Replacements in a nanobody against a CP12 domain-containing protein

The target is a CP12 domain-containing protein from Synechococcales.

Target sequence: MATIGDQLQTYRTALAEAQAKGDQAIARKIEQQIKDLEDFQQRHPDEAVAPSPLEVFCDLNPSDINCLVYDD

Starting nanobody binder, numbered sequentially along the chain: EVQLVESGGGLVQPGGSLRLSCAASGRTDLILTMAWYRQAPGKGRELVAGINFRGGTDYADSVKGRFTISRDNAKNTLYLQMNSLRPEDTAVYYCVAVALRTVGDVVLYGDLTEYWGQGTLVTVSS

Predicted complex (target, then binder):
């Protein structure tokens, strides 16, 4: 996803699909991720590029071994 | 989905060198970490070396100083340079990727999936 707007559109489509299928656990997760991205957009109104999913994962999980660089 | 294809295995004499490659395709933008595991005959799989997307590396003690892991992000290719090879390095070497899971086009930040290649055989023998 290149822009925040593009990513939000993708997430909203997937939310509608999850709701139609009755996948409530997935739907709630997508709703939270939409809110997180909208909050990011409000905090950075000049930023058009969506944050990297890998960096979001590491922001949420800073101690995860997949995110560590030289922890000496 | 991520697909991994290993290459570069073969027969080499003790003290020799080999370079393994692992070409990744598919949703490679979701890969957090790539690693090499190996499985010797009659033994379990063990971690050899790993490298994450931020450049952090980890090596098994048995290969430190002899093996170097690296990643070419432009080619989505993982490498393992193996020097000073020993008979105990004989094993099938597997490329592994740890990646974020998706549902359709949505990336789920809290879910991880592992993908494994088919393996490439390295034999170190006179």
């Amino acid at each position: 996803m290149a822009t925040i707007g593009d990513q939000l559109q993708t997430y909203r489509t997937a939310l509608a699909e999850a709701q139609a299928k009755g996948d409530q656990a997935i739907a709630r997760k997508i709703e939270q991720q939409i809110k997180d991205l909208e909050d990011f957009q409000q905090r950075h109104p000049d930023e058009a590029v969506a944050p990297s999913p890998l960096e979001v994962f590491c922001d949420l999980n800073p101690s995860d071994i997949n995110c560590l660089v030289y922890d000496d | 989905e991520v697909q991994l294809v290993e290459s570069g295995g073969g027969l080499v004499q003790p003290g020799g060198s080999l370079r393994l490659s692992c070409a990744a395709s598919g949703r490679t933008d979701l890969i957090l970490t790539m690693a090499w595991y190996r499985q010797a005959p009659g033994k379990g799989r063990e971690l050899v070396a790993g490298i994450n997307f931020r450049g952090g590396t980890d090596y098994a003690d048995s290969v430190k100083g002899r093996f170097t892991i690296s990643r070419d992000n432009a080619k989505n290719t993982l490498y393992l340079q193996m020097n000073s090879l020993r008979p105990e390095d004989t094993a099938v070497y597997y490329c592994v990727a740890v990646a974020l899971r998706t549902v359709g086009d949505v990336v789920l930040y809290g879910d991880l999936t592992e993908y494994w290649g088919q393996g490439t055989l390295v034999t170190v023998s006179s």

Every structure and every change in binding described here is a computed prediction, not a measurement.

Q: How does the binder replacement Thr33→Asn compare with the starting design?

A: It is predicted to outperform it, and becomes the best design so far. Both side chains hydrogen-bond from CDR1 to target Asn66, so that bond does not explain the gain. Elsewhere, the binder's CDR3 adds contacts with target Tyr11 and Gln33, while binder Asn52 loses its hydrogen bonds to the target backbone.

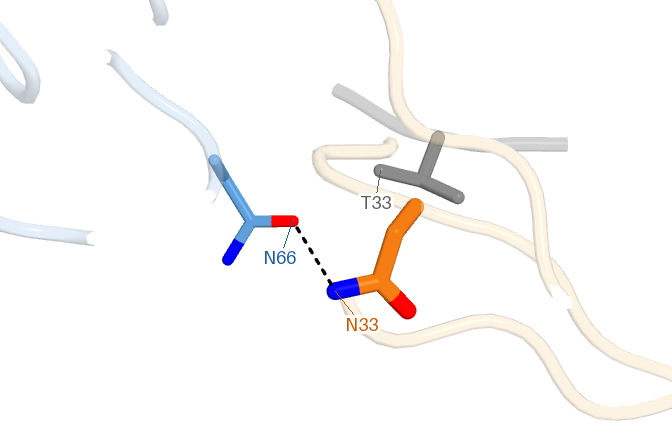
Thr33→Asn beside target Asn66, with the old side chain gray, the new one orange and target residues blue. The close-ups each come from a single predicted structure, whose polar contacts are dashed; the text follows the consensus of the predictions, so the two can differ.

Q: In which direction does Val106→Gly move binding, if at all?

A: Predicted binding falls steeply against the best design so far. In CDR3, Val106 rests against target Tyr11, Ile30 and Gln33. Glycine has no side chain to cover that patch and makes the loop more flexible, which may be why no reliable bound structure emerges.

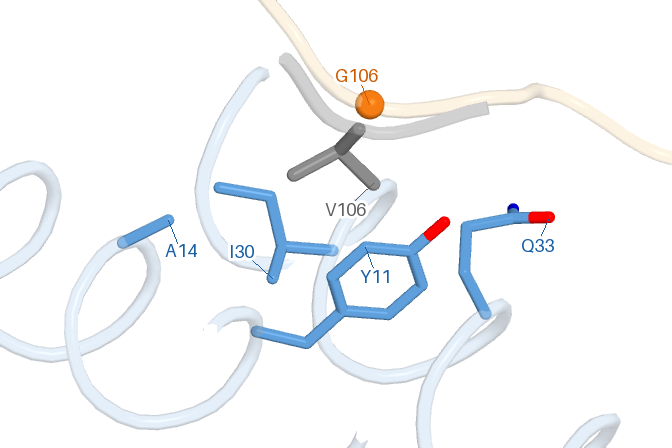
Val106→Gly laid onto the earlier design's pose, with target Tyr11, Ala14, Ile30 and Gln33.

Q: Could you say whether Gly56→Ile with Val107→Ile is a favorable change?

A: No, the prediction is unfavorable, and the pair is dropped. In CDR2, Ile56 leans on target Tyr70, which glycine only grazes. Binder Ile107 keeps valine's contacts with target Tyr11 and Pro53. Binder Tyr109, however, trades contacts with target Tyr11 and Gln33 for Phe57 and Leu60, losing a hydrogen bond. Neither replacement can be blamed alone.

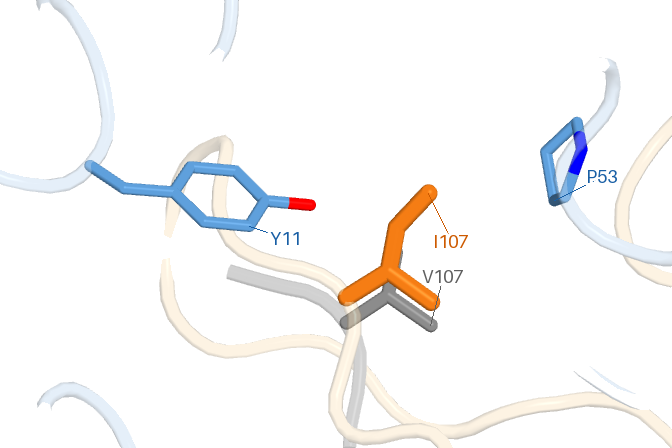
Val107→Ile with target Tyr11 and Pro53.

Q: What impact do Phe53→Met and Arg54→Met have on binding strength?

A: Predicted strength decreases sharply, so neither is kept. In CDR2, Phe53 lies against target Leu54 and Cys58, and binder Arg54 hydrogen-bonds to the backbone of target Cys67. With two methionines the binder cannot be placed with confidence. Losing the flat ring, the hydrogen-bond donor or both could be responsible.

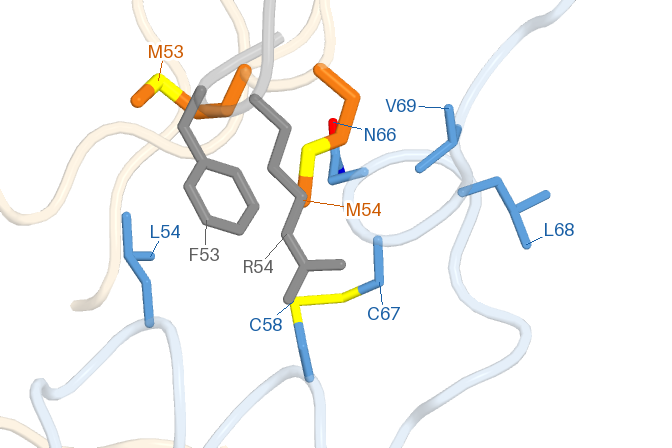
Phe53→Met and Arg54→Met with target Leu54, Cys58 and Asn66 through Val69.

Q: How does a design with Leu30→Gly and Gly56→Ile compare with the best design so far?

A: It is expected to bind better, and both replacements are carried forward. Binder Ile56 covers target Leu68, Val69 and Tyr70, a hydrophobic stretch of loop that glycine hardly reaches. In CDR1, Gly30 gives up leucine's contact with target Pro53, and in CDR2, Asn52 regains its bonds to the target backbone. The added packing may help, but Ile56 also appears in an earlier, weaker design, so the credit belongs to the pair.

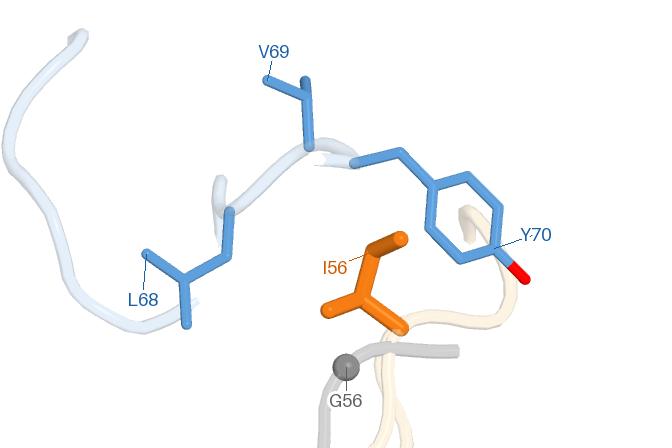
Gly56→Ile with target Leu68, Val69 and Tyr70.

Q: Which way, if either, does binding go with Leu32→Trp and Phe53→Tyr?

A: Far downward in the prediction, and the pair is discarded. Binder Leu32 fits against target Leu54, Phe57 and Asn66, whereas tryptophan keeps only Leu54. Binder Tyr53 holds none of phenylalanine's contacts with target Leu54, Glu55 and Cys58, and binder Arg54 loses its salt bridge to target Glu55. This part of the interface may have little room for larger side chains.

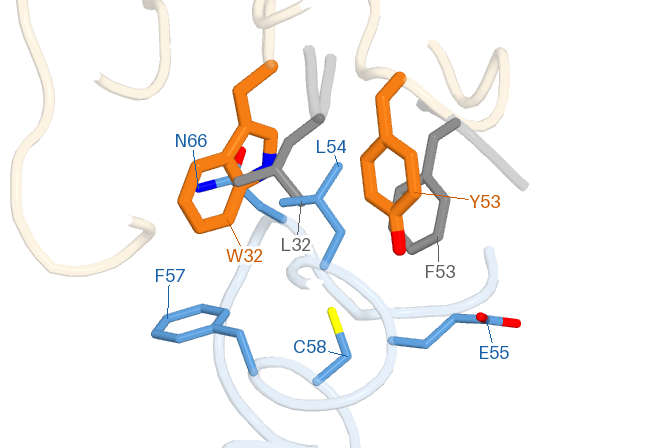
Leu32→Trp and Phe53→Tyr with target Leu54, Glu55, Phe57, Cys58 and Asn66.

Q: Is Leu100→Ile with Tyr109→Asp favorable for binding?

A: No, it is predicted to be strongly unfavorable and is not kept. In CDR3, Leu100 contacts target Pro53, Leu54 and Phe57. Binder Tyr109 spans target Gln33, Val56, Phe57 and Leu60 and hydrogen-bonds to Asp36. The variant has no dependable bound structure. Aspartate would remove the ring and bring a negative charge near target Asp36, though isoleucine's different branching could also matter.

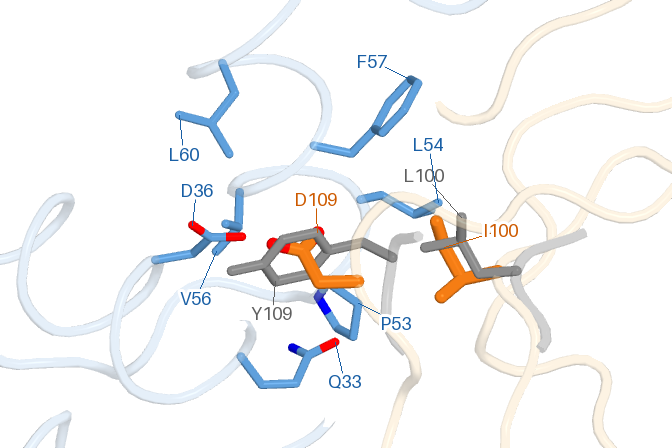
Leu100→Ile and Tyr109→Asp with target residues including Asp36, Pro53, Leu54 and Phe57.

Q: What do Ile56→Gly and Tyr109→Phe do to binding strength?

A: Computed strength decreases greatly, and the best design so far stands. Glycine removes the side chain covering target Leu68, Val69 and Tyr70, while phenylalanine lacks the hydroxyl that bonds to target Asp36. Either loss could contribute, but the binder's placement is too uncertain to show new contacts.

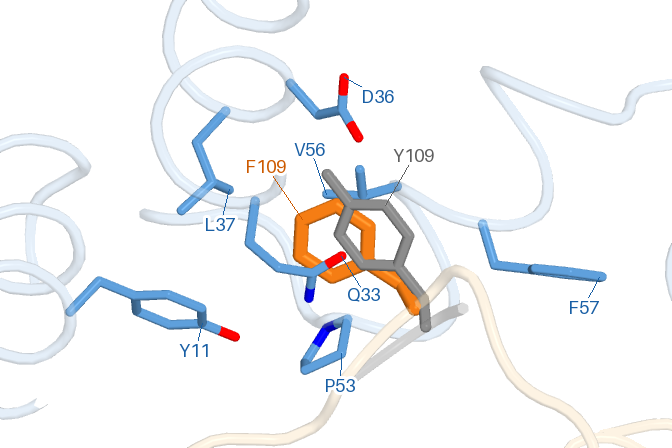
Tyr109→Phe with target residues including Tyr11, Gln33, Asp36 and Phe57.

Q: How do Asn33→Thr and Gly110→Ser fare against the best design so far?

A: This design is predicted to outperform it and takes its place. The restored binder Thr33 still hydrogen-bonds to target Asn66. In CDR3, Ser110 only brushes target Lys29, as glycine does. These contacts do not explain the gain. Since asparagine is favored on its own earlier, either serine helps or the preference at binder position 33 depends on its surroundings.

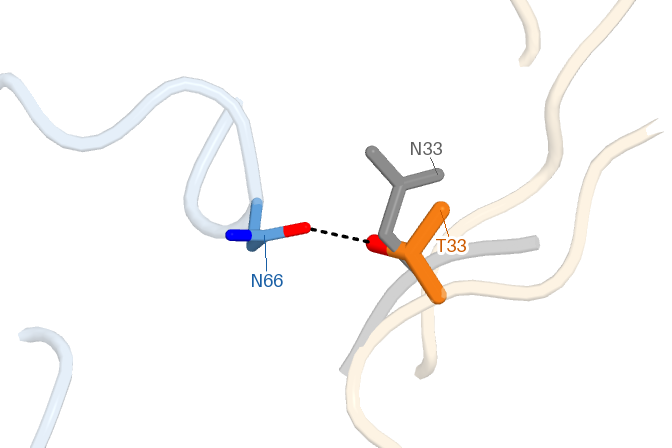
Asn33→Thr with target Asn66.

Q: For Tyr109→Lys, what is the direction of any change in binding?

A: Downward: modelled binding deteriorates greatly, so tyrosine stays. Binder Lys109 forms a salt bridge with target Asp36 and still meets Gln33 and Val56, but loses target Pro53, Phe57 and Leu60. A charge pair apparently cannot make up for the ring's broad packing.

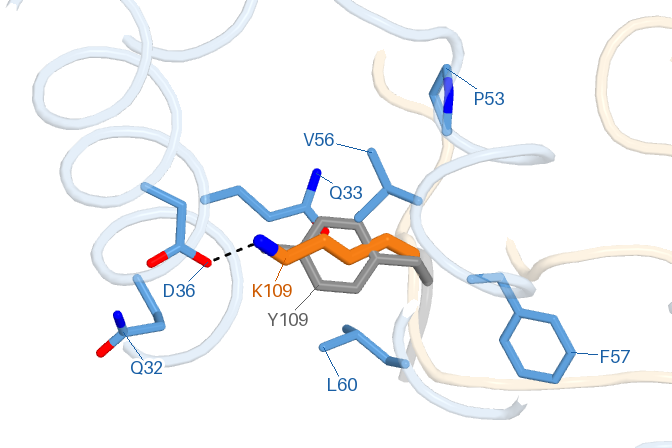
Tyr109→Lys with target residues including Gln33, Asp36, Val56 and Phe57.

Q: Could you say whether Thr57→Ile favors binding?

A: It is predicted to be neutral and is not adopted. Either side chain at this CDR2 position makes only glancing contact with target Asp71, so the extra hydrophobic surface probably has little to bury itself against.

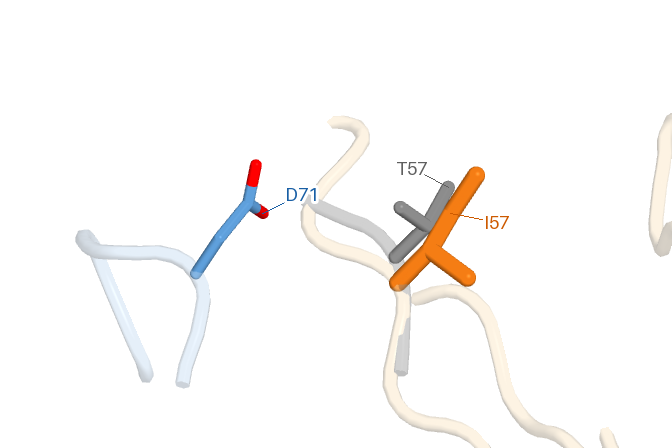
Thr57→Ile with target Asp71.

Q: What is the impact of Phe53→Arg and Asp58→Lys on binding strength?

A: Expected strength drops sharply, and both are set aside. Binder Arg53 keeps target Leu54 but loses Glu55 and Cys58, and binder Arg54 loses its salt bridge. Also in CDR2, Lys58 reaches target Ile65, where aspartate has no lasting contact. Loss of the ring or crowding of positive charges in the loop may outweigh that addition.

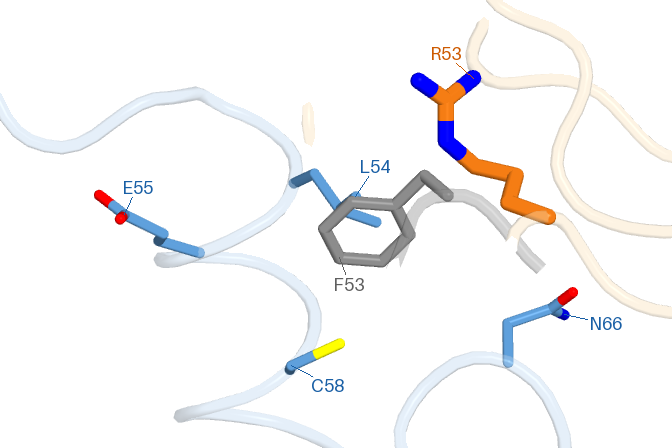
Phe53→Arg with target Leu54, Glu55, Cys58 and Asn66.

Q: How does Ile56→Ser with Val107→Pro compare with the best design so far?

A: It is predicted to underperform by a wide margin and is dropped. Binder Ser56 keeps target Val69 and exchanges isoleucine's wider packing for a hydrogen bond to the backbone of target Tyr70. Binder Pro107 retains valine's contacts with target Gln33 and Pro53. Binder Tyr109, though, switches its hydrogen bond from target Asp36 to Tyr11 and leaves Phe57. Proline's rigidity may reshape CDR3, but this design does not isolate it.

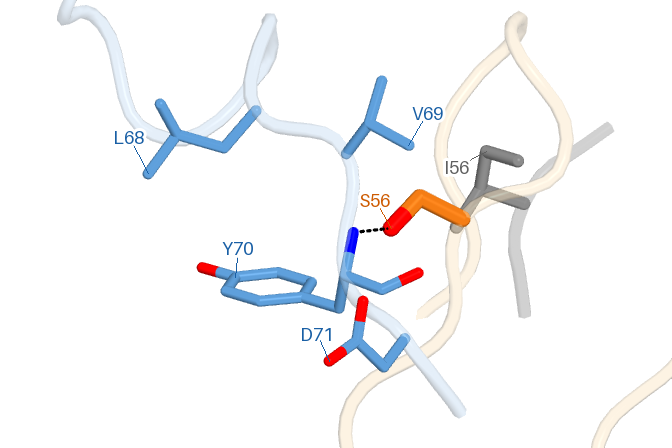
Ile56→Ser with target Leu68, Val69, Tyr70 and Asp71.

Q: Which way, if either, does Tyr109→Phe alone move binding?

A: Predicted binding moves steeply downward, and tyrosine is retained. Phenylalanine keeps the ring's contacts with target Gln33, Pro53, Val56, Phe57 and Leu60, and also touches Tyr11 and Asp36. It cannot hydrogen-bond to target Asp36, which suggests that the hydroxyl matters as well as the ring.

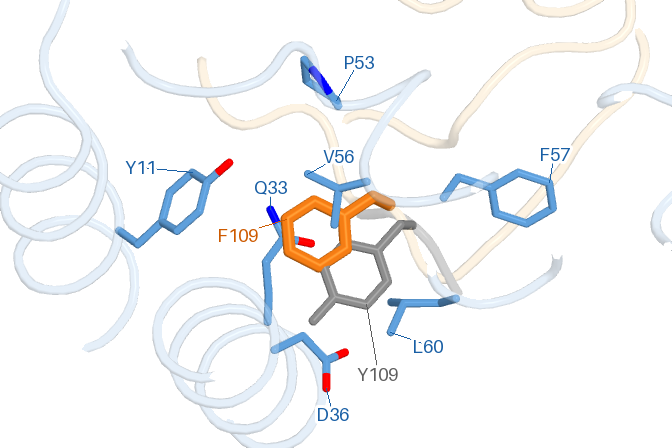
Tyr109→Phe with target Tyr11, Gln33, Asp36, Pro53, Val56, Phe57 and Leu60.

Q: Is Ile56→Ser with Val98→Ile a favorable change?

A: It is computed to be neither favorable nor harmful, and is not carried forward. Binder Ser56 again trades packing for a bond to the backbone of target Tyr70, and binder Asp58 now touches that tyrosine. In CDR3, Ile98 meets target Asn66 just as valine does. The new contacts may offset the lost ones.

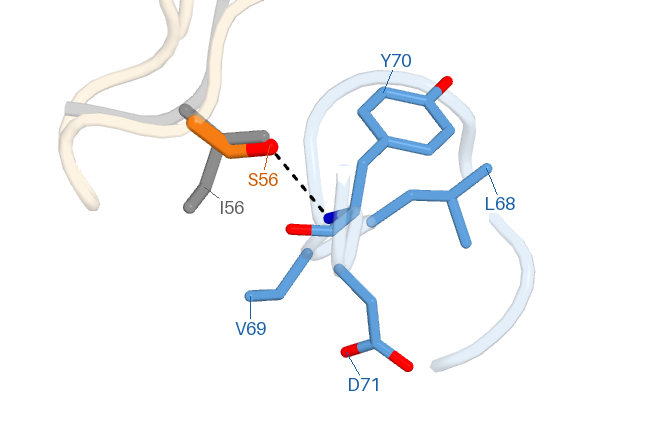
Ile56→Ser beside target Leu68 through Asp71.

Q: How do Ile56→Ser and Arg101→Glu affect binding strength?

A: Predicted strength is essentially unaffected, so the best design so far stays. In CDR3, Glu101 removes a positive charge near target Lys29 but scarcely reaches that lysine. Binder Ser56 contacts target Val69 and bonds to the Tyr70 backbone. Serine's presence in two neutral designs points to Val107→Pro as the likelier cause of the earlier large loss.

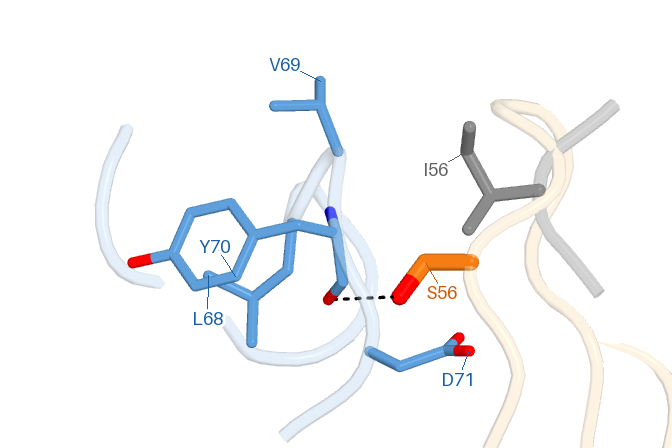
Ile56→Ser and target Leu68, Val69, Tyr70 and Asp71.

Q: How does Thr57→Tyr compare with the best design so far?

A: It is expected to roughly match it, and threonine stays. Binder Thr57 only skims target Asp71, while Tyr57 makes a hydrogen bond through its backbone to target Tyr70. With isoleucine also neutral, the side chain here seems to matter little.

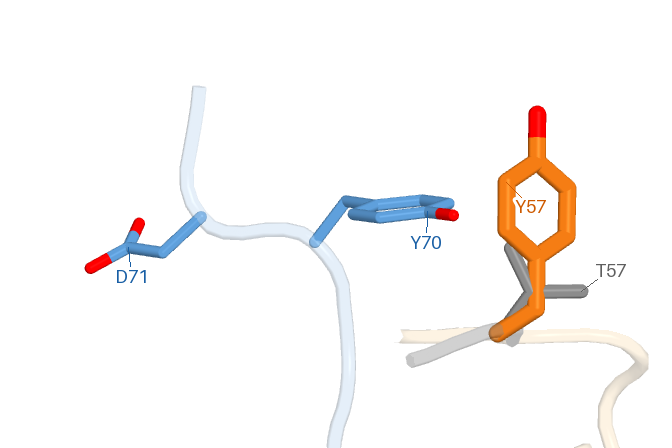
Thr57→Tyr with target Tyr70 and Asp71.

Q: For Leu32→Ile with Asp111→Glu, what is the direction of any change in binding?

A: No clear shift is predicted, and the pair is not adopted. Binder Ile32 keeps leucine's contacts with target Leu54, Phe57 and Asn66. In CDR3, Glu111 preserves aspartate's salt bridge to target Lys29. Both replacements conserve the chemistry, which probably explains the tolerance.

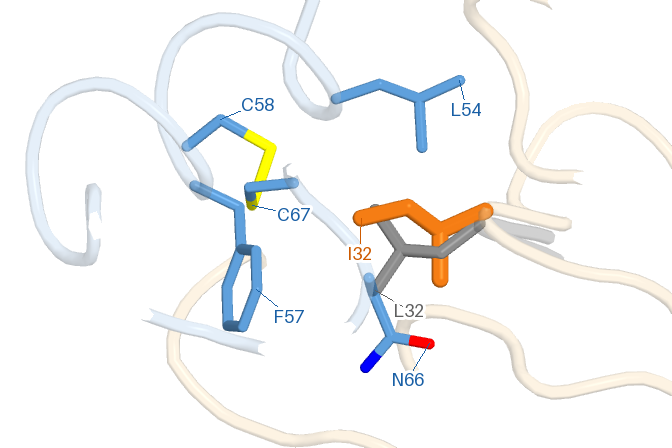
Leu32→Ile with target Leu54, Phe57, Cys58, Asn66 and Cys67.

The best design overall carries Leu30→Gly, Gly56→Ile and Gly110→Ser, with position 33 back at threonine. It is predicted to bind far better than the starting design, and its interface is modelled with confidence.

Final sequence: EVQLVESGGGLVQPGGSLRLSCAASGRTDGILTMAWYRQAPGKGRELVAGINFRGITDYADSVKGRFTISRDNAKNTLYLQMNSLRPEDTAVYYCVAVALRTVGDVVLYSDLTEYWGQGTLVTVSS

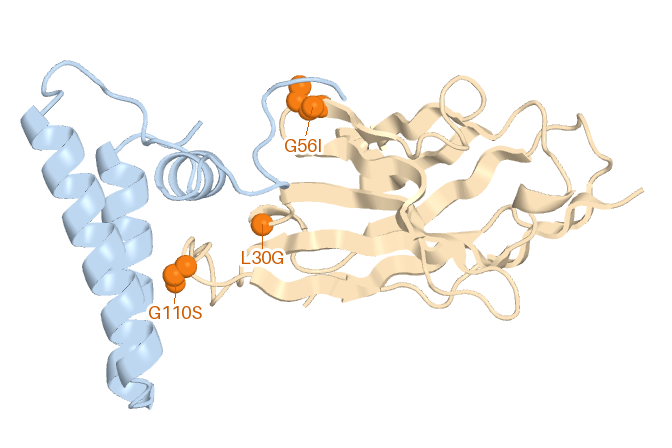
The final complex, with the target pale blue, the binder pale orange and side chains that differ from the start as orange spheres.

The predictions favor a binder that covers the target's hydrophobic helical surface from Pro53 to Leu60 and makes polar bonds around it. The clearest preferences are tyrosine at binder position 109, with its ring on that surface and its hydroxyl at target Asp36, and valine over glycine at binder position 106, against target Tyr11. Paired replacements suggest keeping a medium aliphatic residue at binder position 32, along with binder Phe53, Leu100 and Val107 for packing and Arg54 for its salt bridge to target Glu55.

Along the target loop from Asn66 to Asp71, the favored designs offer a small hydrogen-bonding side chain at binder position 33 and isoleucine at 56, where serine also appears tolerable. Binder position 57 is permissive, and either acidic residue at 111 can pair with target Lys29. The predictions argue against removing the ring or hydroxyl of binder Tyr109 or the side chain of Val106. Less certainly, because these replacements come in pairs, they also argue against enlarging binder positions 32 and 53 together, replacing binder Phe53 and Arg54, or putting proline at 107.